Designing an antibody Fv against Pcc1

The target was Pcc1, an Asgard archaeal protein annotated as a transcription factor, and the sequence used may be just one domain of it. The site combined a helical surface with a short loop carrying both acidic and basic side chains. All structures and binding outcomes here were predicted by computer, and none was measured.

Target sequence: MPIHKKQSGPIISCQANLELDFENSTTAQLVLEALLPESDSIPSDRAIATLSAKGSILSIDITASDLTALRASMNSYLAWASSCQRALELLDASP

Starting Fv: VH: EVQLQQSGPELVQPGASVKISCKTSGYDFTKFYSHWVKQSHGKSLEWIGGINPKTGKTSYKQSFKDKATLTVDKSSSTAYMELNSLTSEDSAVYYCATMSFLYWGQGTLVTVSA VL: DILLTQSPAILSVSPGERVSFSCRASQSVLLNLHWFQQRINGSPRLLIEYADVPLSGIPSRFSGSGSGTDFTLTINSVESEDIADYYCQQLYRYPLTFGSGTKLEIK

The two are predicted to dock like this:
Amino acid sequence: MPIHKKQSGPIISCQANLELDFENSTTAQLVLEALLPESDSIPSDRAIATLSAKGSILSIDITASDLTALRASMNSYLAWASSCQRALELLDASP
Amino acid sequence: EVQLQQSGPELVQPGASVKISCKTSGYDFTKFYSHWVKQSHGKSLEWIGGINPKTGKTSYKQSFKDKATLTVDKSSSTAYMELNSLTSEDSAVYYCATMSFLYWGQGTLVTVSA
Amino acid sequence: DILLTQSPAILSVSPGERVSFSCRASQSVLLNLHWFQQRINGSPRLLIEYADVPLSGIPSRFSGSGSGTDFTLTINSVESEDIADYYCQQLYRYPLTFGSGTKLEIK
């Protein structure tokens, strides 16, 4: 059996910050409010995200235990934010 | 070396309870959820629930909420699952797993005899 | 609950053939789909995480693909030690769920 543990101590921490510009603060805030419940219900113990909005910019700060989990978390938040923005654009274009 | 060592097989009567242990080593027990999975003979895998060993917070599949109880002992780095009111439908191999199912225990066979 | 449907239930192939396993989710799980191998009398072994990332030490003949609802595990040249059951799992939302599995047989 190969030795899996070769380092004592904690798993390496990885971080990313995603900044998404929604052109106005109303949209950024609405997307933030839609995503907050999702961030609290994710079953992964390998990535944690903190979300905030300032002006038209939504910030998503992700800390993960490895690069694979970081990539997966980033992809999830980008997909969710895109879906929220598309839904808001459909509502805004409605008569 | 990450290891999850489960307690040995159980032969029990209907109506009894059983408590299965999953002793862990080789990683920081408090940083990763412990999950439990049921596999009946010749059938698929079924997630029972998981527990955050740092906080003790649990999540269960609805069908197991009244059947299984998950606990941890941080001082011994051990996760536990208790199954109550056993019936023949509870006969299965039970696994513990951690680190998003990267590591699994060897399984514990529970046989509920008539 | 997110249902994972694996097809076919049994794959029977000759050594050296390319084989593909299908997993379909009842709703999008994005990339949160993982593949396991289980040999007879063994515990499940994680092969592919997050749809397309092989674990360290997994033979290069294994690969994963897909996103959303349709996922594929591929063995590009099957070997006799690949005889096993293969399961998909979503780690997207509670309750966590597994597919019913596909059994790989070698002729």
């Amino acid at each position: 059996m190969p030795i899996h543990k070769k380092q004592s101590g904690p798993i390496i921490s990885c971080q990313a910050n995603l900044e998404l510009d929604f052109e106005n603060s109303t949209t950024a805030q609405l997307v933030l409010e839609a995503l907050l419940p999702e961030s609290d219900s994710i079953p992964s113990d390998r990535a944690i995200a903190t979300l905030s909005a300032k002006g038209s910019i939504l910030s998503i700060d992700i800390t993960a235990s490895d690069l694979t989990a970081l990539r997966a978390s980033m992809n999830s938040y980008l997909a969710w934010a895109s879906s929220c923005q598309r839904a808001l654009e459909l509502l805004d274009a409605s008569p | 070396e990450v290891q999850l060592q489960q307690s040995g097989p159980e032969l029990v009567q209907p109506g009894a309870s059983v408590k299965i242990s999953c002793k862990t080593s080789g990683y920081d027990f408090t940083k990763f959820y412990s999950h439990w999975v049921k596999q009946s003979h010749g059938k698929s895998l079924e997630w029972i629930g998981g527990i955050n060993p740092k906080t003790g917070k649990t999540s269960y599949k609805q069908s197991f909420k009244d059947k299984a109880t998950l606990t941890v002992d941080k001082s011994s780095s051990t996760a536990y699952m208790e199954l109550n009111s056993l019936t023949s439908e509870d006969s299965a191999v039970y696994y513990c797993a951690t680190m998003s199912f990267l590591y699994w225990g060897q399984g514990t066979l529970v046989t509920v005899s008539a | 609950d997110i249902l994972l449907t694996q097809s076919p239930a049994i794959l029977s192939v000759s050594p050296g053939e390319r084989v593909s396993f299908s997993c379909r989710a009842s709703q999008s799980v994005l990339l949160n789909l993982h593949w396991f191998q289980q040999r007879i009398n063994g515990s499940p072994r994680l092969l592919i995480e997050y749809a397309d990332v092989p674990l360290s030490g997994i033979p290069s003949r294994f690969s994963g693909s897909g996103s959303g609802t349709d996922f594929t595990l591929t063995i590009n040249s099957v070997e006799s030690e690949d005889i096993a059951d293969y399961y998909c799992q979503q780690l997207y939302r509670y309750p966590l769920t597994f597919g019913s599995g596909t059994k790989l047989e070698i002729k």

Numbering runs sequentially along each chain and follows no antibody scheme. Residues marked heavy or light belong to the Fv, and all others to the target. In the starting model, the heavy chain met the target loop at D45 and R46, while the light chain spanned P43, R46 and helical residues including E38, T68, R71 and W80. Each mutant was built on, and compared with, the best design up to that point, called the parent sequence.

The first mutant was light Y50L/Y92E. Light Y50 had rested on target T68, A69 and A72, and light Y92 had lain against W80 and hydrogen bonded to it. Predicted recognition of the target was poorer, and the mutant could not be placed reliably. Losing aromatic surface or putting a charge beside tryptophan could each have been responsible.

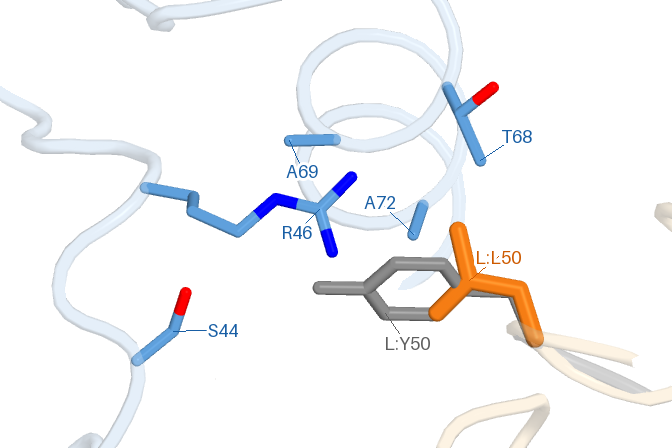
Light Y50L, overlaid on the parent's pose, near target S44, R46, T68, A69 and A72, with the old side chain gray, the new one orange and target residues blue. Here and below, any dashes link polar atoms that lie close in one sampled model; the text follows the consensus of the predictions, so the two can differ.

Heavy Y33W came with light L30P. Heavy Y33 had contacted target D45 and bonded to it through the backbone, and light L30 had covered S76, A79 and W80. With both in place, the target was predicted to be engaged about as well as by the parent sequence, which was kept. Tryptophan retained the backbone bond, and proline met N75 and S76 in a shifted pose. New contacts from light L31 and Y50 to R71, and from light Y92 to S76, may have offset those lost.

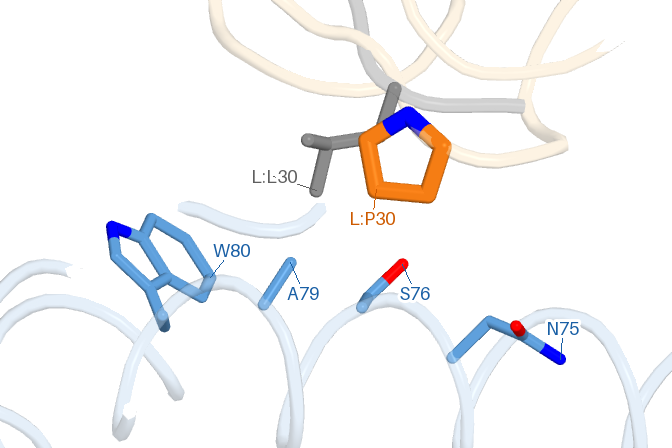
Light L30P with target N75, S76, A79 and W80.

Light E49Y changed a framework residue that formed a salt bridge with target R46 and touched T68. Swapping in tyrosine gave a weaker predicted binder with no dependable pose. A neutral ring cannot form that salt bridge, which probably explains the loss, although its bulk may also have mattered.

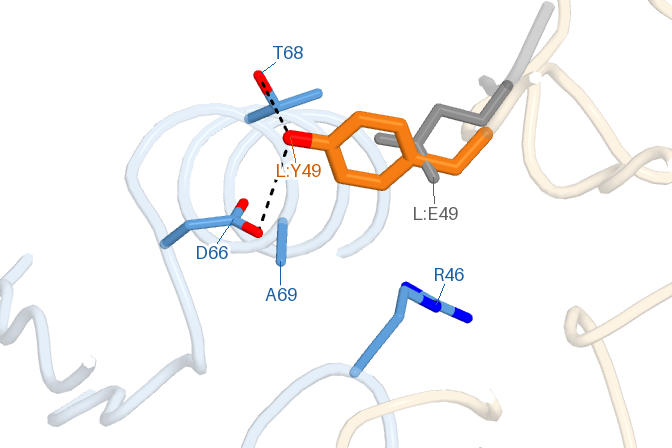
Light E49Y with target R46, D66, T68 and A69.

Heavy G26L altered a CDR-H1 glycine with no lasting target contact. The outcome was a predicted loss of binding, and the pose became uncertain. The contacts do not explain this, though glycine can support loop conformations that leucine adopts poorly.

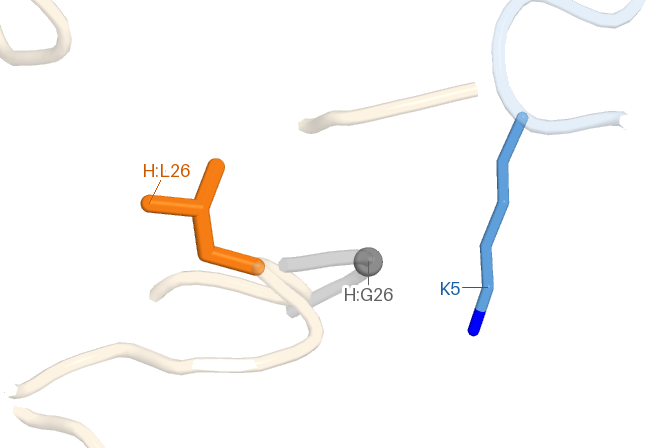
Heavy G26L, overlaid on the parent's pose, with target K5.

Light Y50N/D52K replaced the ring lying on target T68, A69 and A72 and the aspartate paired with R71. The modelled interaction was undermined, leaving no trustworthy pose. Lysine would set a positive charge against arginine, and asparagine offers little nonpolar surface, but the two effects could not be separated.

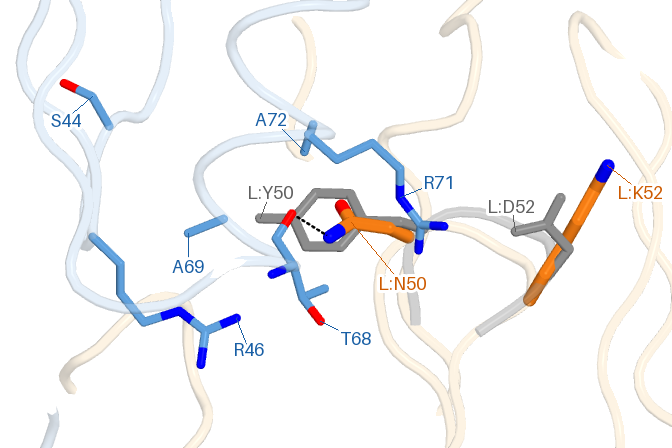
Light Y50N/D52K with target S44, R46, T68, A69, R71 and A72.

Heavy K31V changed a lysine that only grazed target D45. In this mutant, predicted recognition was poorer and no clear pose emerged. So faint a contact explains little, but the positive charge may have helped from a distance near the aspartate.

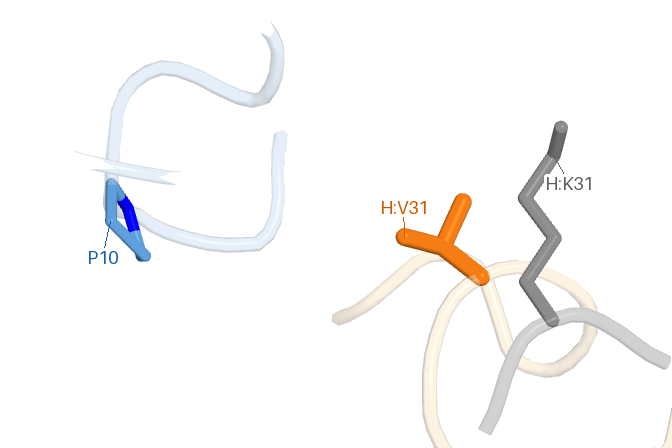
Heavy K31V with target P10.

In heavy F32W/Y103T, the phenylalanine had rested on target I11 and D45, while the tyrosine had made no consistent contact. With these mutations, the target was predicted to be engaged worse than by the parent sequence, and the placement was unreliable. Tryptophan may have been too large, or threonine may have disturbed the base of CDR-H3.

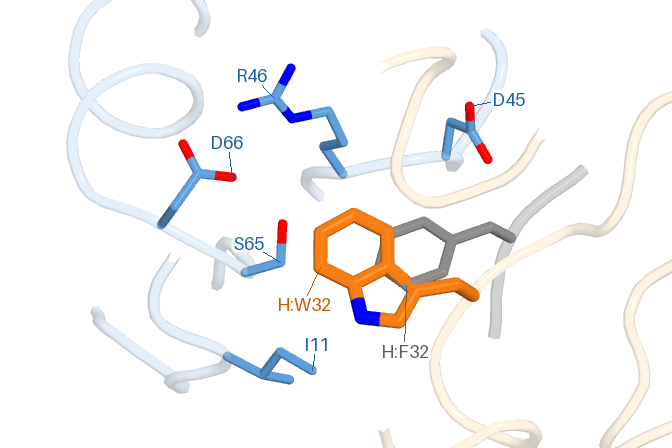
Heavy F32W with target I11, D45, R46, S65 and D66.

Light L30F exchanged the leucine over target S76, A79 and W80 for an aromatic residue. The mutant was predicted to bind much like the parent sequence and was not adopted. Phenylalanine covered the same residues, and light L31 gained contact with R71 and A72. The patch seemed to accept a larger hydrophobic group without rewarding it.

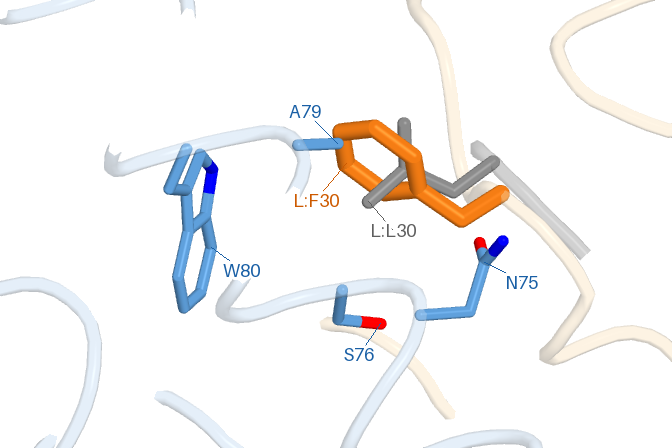
Light L30F with target N75, S76, A79 and W80.

Heavy Y103K was combined with light D52G. The tyrosine had no regular target partner, whereas the aspartate was paired with R71. The result was a predicted loss of binding, with no convincing pose. Removing the salt bridge is a plausible cause, but mutations at both positions had now appeared only in pairs, so neither could be singled out.

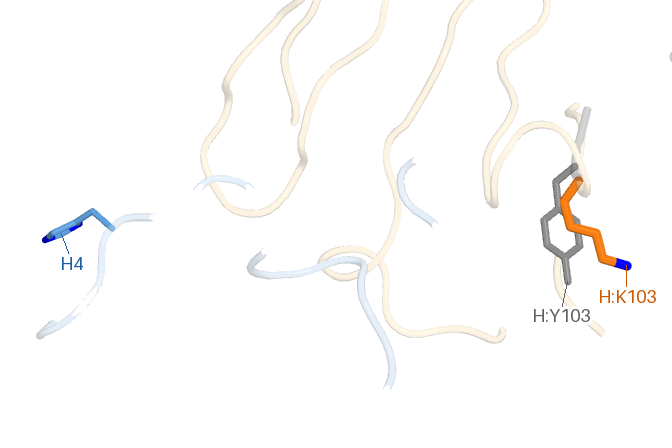
Heavy Y103K with target H4.

Heavy F32Y added a hydroxyl to the ring contacting target I11 and D45. The predicted interaction was reinforced, and this mutant became the parent sequence. Tyrosine only brushed D45 and S65, so the contacts do not account for the gain. A ring with a polar tip may simply have suited this polar edge of the site.

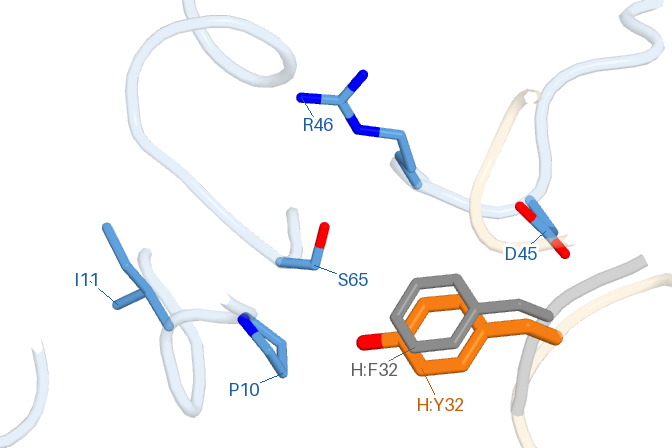
Heavy F32Y with target P10, I11, D45, R46 and S65.

Heavy S100E changed a CDR-H3 serine that, in the new parent sequence, lay against target R46. Predicted recognition was better, and the mutation was carried forward. Glutamate formed a salt bridge with R46 and hydrogen bonded to S44 and to the backbone of D45 and R46. A carboxylate on a longer side chain can accept bonds from backbone NH groups while pairing with arginine. This apparently outweighed the nearby like charge of D45 and the loss of light Y50's contact with A69.

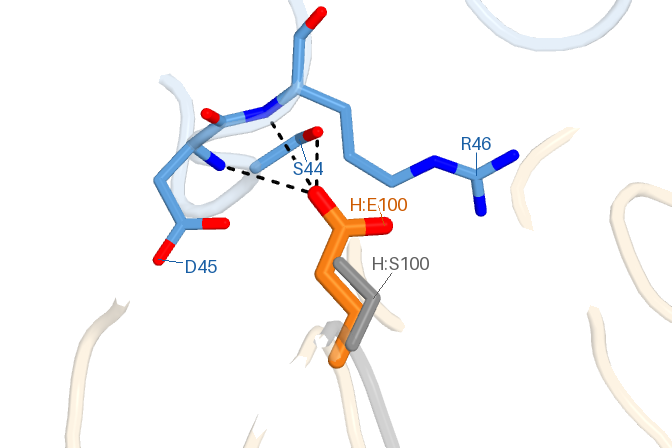
Heavy S100E with target S44, D45 and R46.

Heavy Y33S/N52K replaced the tyrosine that touched target D45 and bonded to it through the backbone, along with an asparagine that had no stable contact. With both in place, the target was predicted to be engaged better, and the pair entered the parent sequence. Serine kept the backbone bond and added a side-chain hydrogen bond to D45, while lysine formed a salt bridge with it. Heavy Y32 lost its contact there. A hydroxyl and an amine probably suited the carboxylate better than aromatic rings did, though the share of each mutation is unknown.

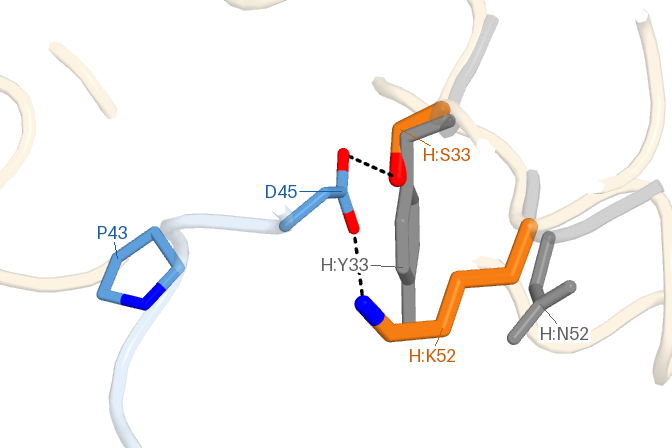
Heavy Y33S/N52K with target P43 and D45.

Light L30I/Y92L changed the leucine then resting on target S76 and A79 and the tyrosine that touched and hydrogen bonded to W80. Swapping in both gave a stronger predicted binder, which became the parent sequence. Isoleucine reached N75, S76, A79 and W80, and leucine stayed against W80 without the hydrogen bond. Light L31 gained contact with R71 and A72, and light N32 bonded to S76. The pair may have let CDR-L1 settle more snugly on the helix, but neither mutation was tested alone.

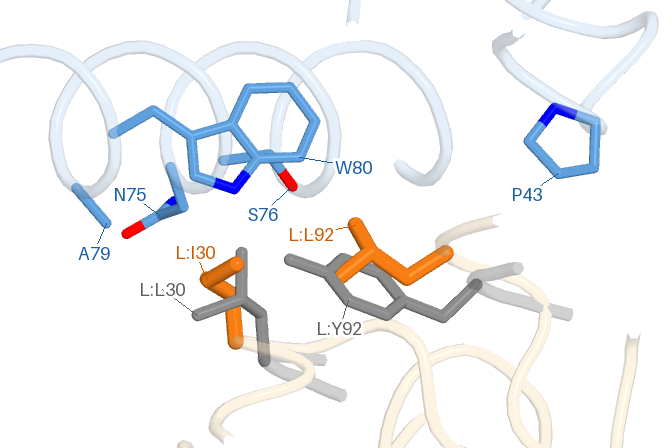
Light L30I/Y92L with target P43, N75, S76, A79 and W80.

Heavy Y32T/E100P altered the tyrosine skimming target D45 and the glutamate bonded along S44, D45 and R46. The outcome was a large predicted loss of binding. Threonine made no persistent contact, proline scarcely reached R46, and light L31 came away from R71 and A72. Losing the glutamate's polar network was probably the main cause, although the mutation at heavy 32 may have contributed.

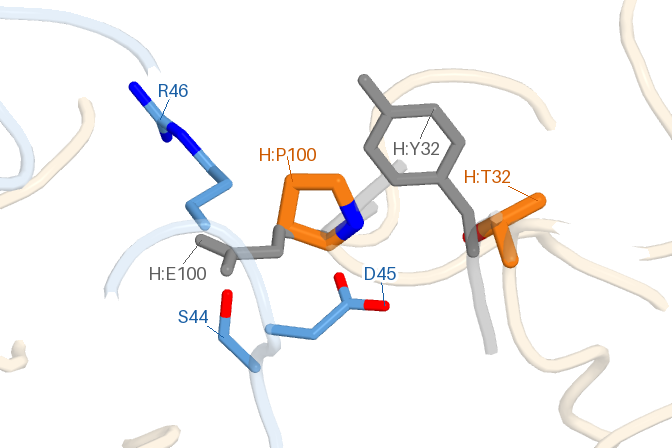
Heavy Y32T/E100P with target S44, D45 and R46.

Light Y94D replaced the CDR-L3 ring that rested on target P43. The modelled interaction was undermined. Aspartate made only glancing contact with I42 and P43, heavy E100 lost its bond to the D45 backbone, and light L31 lost A72. Aromatic faces stack well on proline, and a short, charged side chain probably could not provide that support.

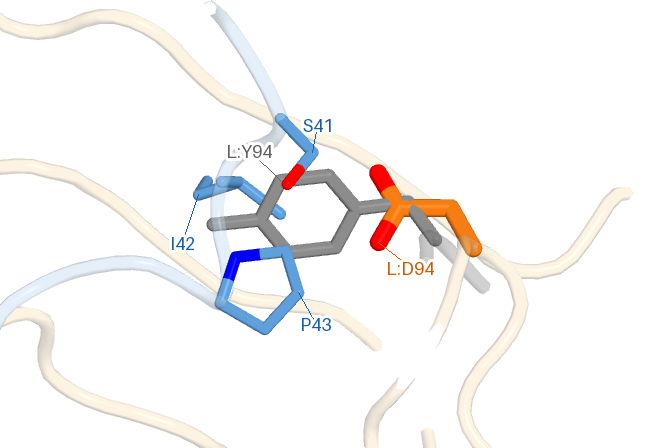
Light Y94D with target S41, I42 and P43.

Heavy S33K changed the serine whose backbone and side chain both bonded to target D45. Predicted recognition was essentially intact, and the parent sequence was retained. Lysine kept the backbone bond, formed a salt bridge with D45 and bonded to the P43 backbone, and heavy Y32 regained contact with D45. However, heavy K52 lost its salt bridge, so one lysine seemed merely to take over from the other.

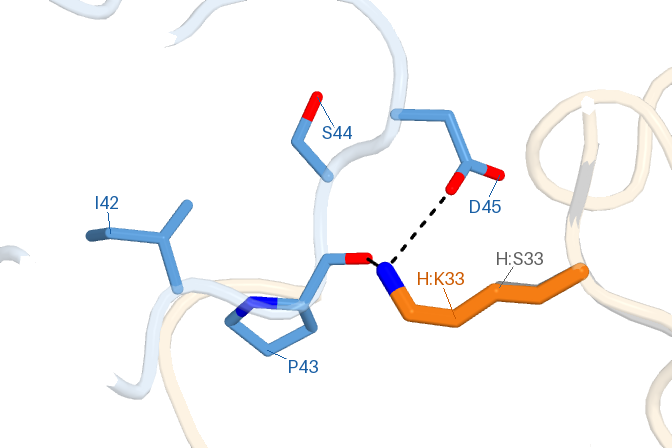
Heavy S33K, with the parent overlaid on the new pose, beside target I42, P43, S44 and D45.

Light L31G/Y94G removed the side chains lying on target R71, A72 and N75 and on P43, respectively. With both glycines in place, the target was predicted to be engaged far worse than by the parent sequence. The pose shifted, light G31 held no contact, and light G94 only just reached S41 and P43. Stripping nonpolar surface from two parts of the site, perhaps with added loop flexibility, likely explains the size of the loss.

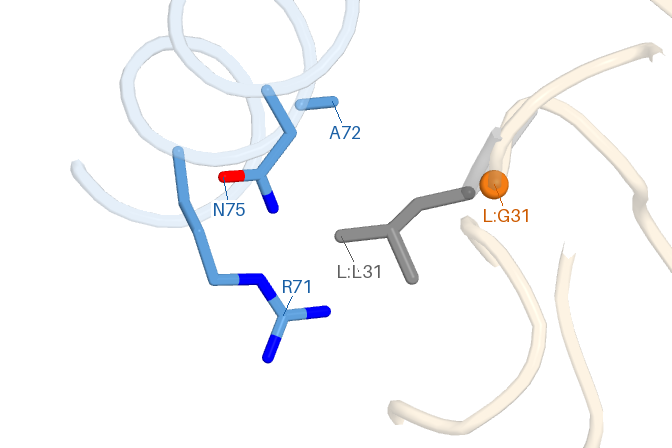
Light L31G with target R71, A72 and N75.

Light Y94L put an aliphatic side chain in place of the ring on target P43. The swap gave a weaker predicted binder and was not kept. Leucine contacted I42 instead of P43. Taken with the aspartate and glycine mutants, this suggests that the proline needed the reach or flat face of the ring, and that hydrophobicity alone was insufficient.

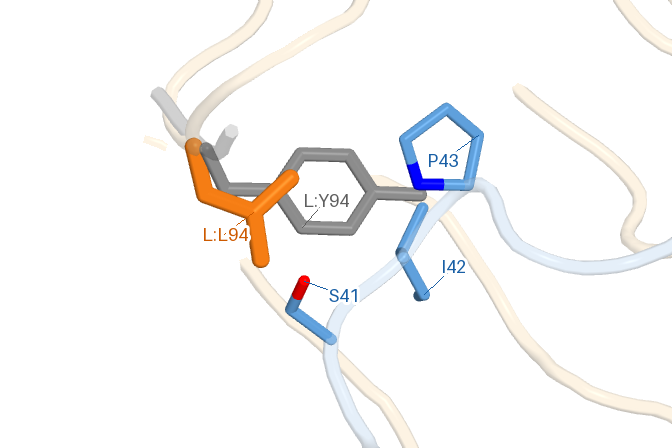
Light Y94L with target S41, I42 and P43.

The best design overall carried heavy F32Y/Y33S/N52K/S100E and light L30I/Y92L. It was predicted to bind far better than the starting Fv, with a confidently modelled interface.

Final Fv: VH: EVQLQQSGPELVQPGASVKISCKTSGYDFTKYSSHWVKQSHGKSLEWIGGIKPKTGKTSYKQSFKDKATLTVDKSSSTAYMELNSLTSEDSAVYYCATMEFLYWGQGTLVTVSA VL: DILLTQSPAILSVSPGERVSFSCRASQSVILNLHWFQQRINGSPRLLIEYADVPLSGIPSRFSGSGSGTDFTLTINSVESEDIADYYCQQLLRYPLTFGSGTKLEIK

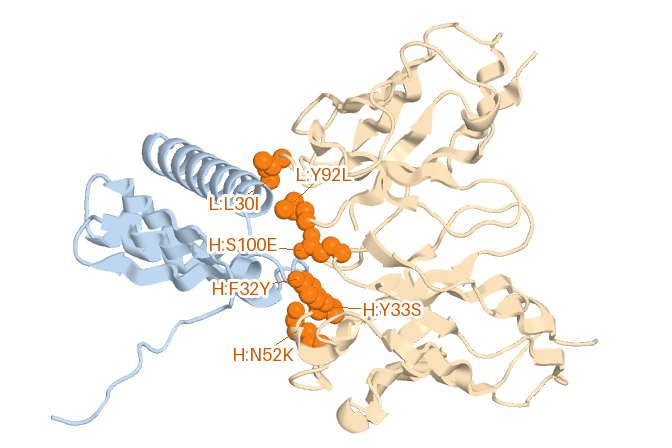
The final complex, with the target pale blue, the Fv pale orange and side chains that differ from the start shown as orange spheres.

On the target loop, the predictions favored precise polar partners. Glutamate at heavy 100 held S44, R46 and the loop backbone, and glutamate at light 49 also paired with R46. Target D45 was well served by serine at heavy 33 together with lysine at heavy 52, and a second lysine added nothing. Tyrosine was preferred to phenylalanine at heavy 32, and to leucine or aspartate at light 94, where it covered P43.

On the helices, the predictions favored nonpolar packing flanked by complementary charges. Isoleucine at light 30 and leucines at light 31 and 92 covered the surface from R71 to W80, light N32 bonded to S76, and light Y50 lay on T68 and A72. Light D52 paired with R71, and light R93 with E38, although the latter was never varied. The predictions argued against removing the acids that face R46 and R71, trimming the contacting side chains to glycine, or giving up the ring on P43. They also cautioned against treating heavy G26 and K31 as free positions merely because they made little or no contact.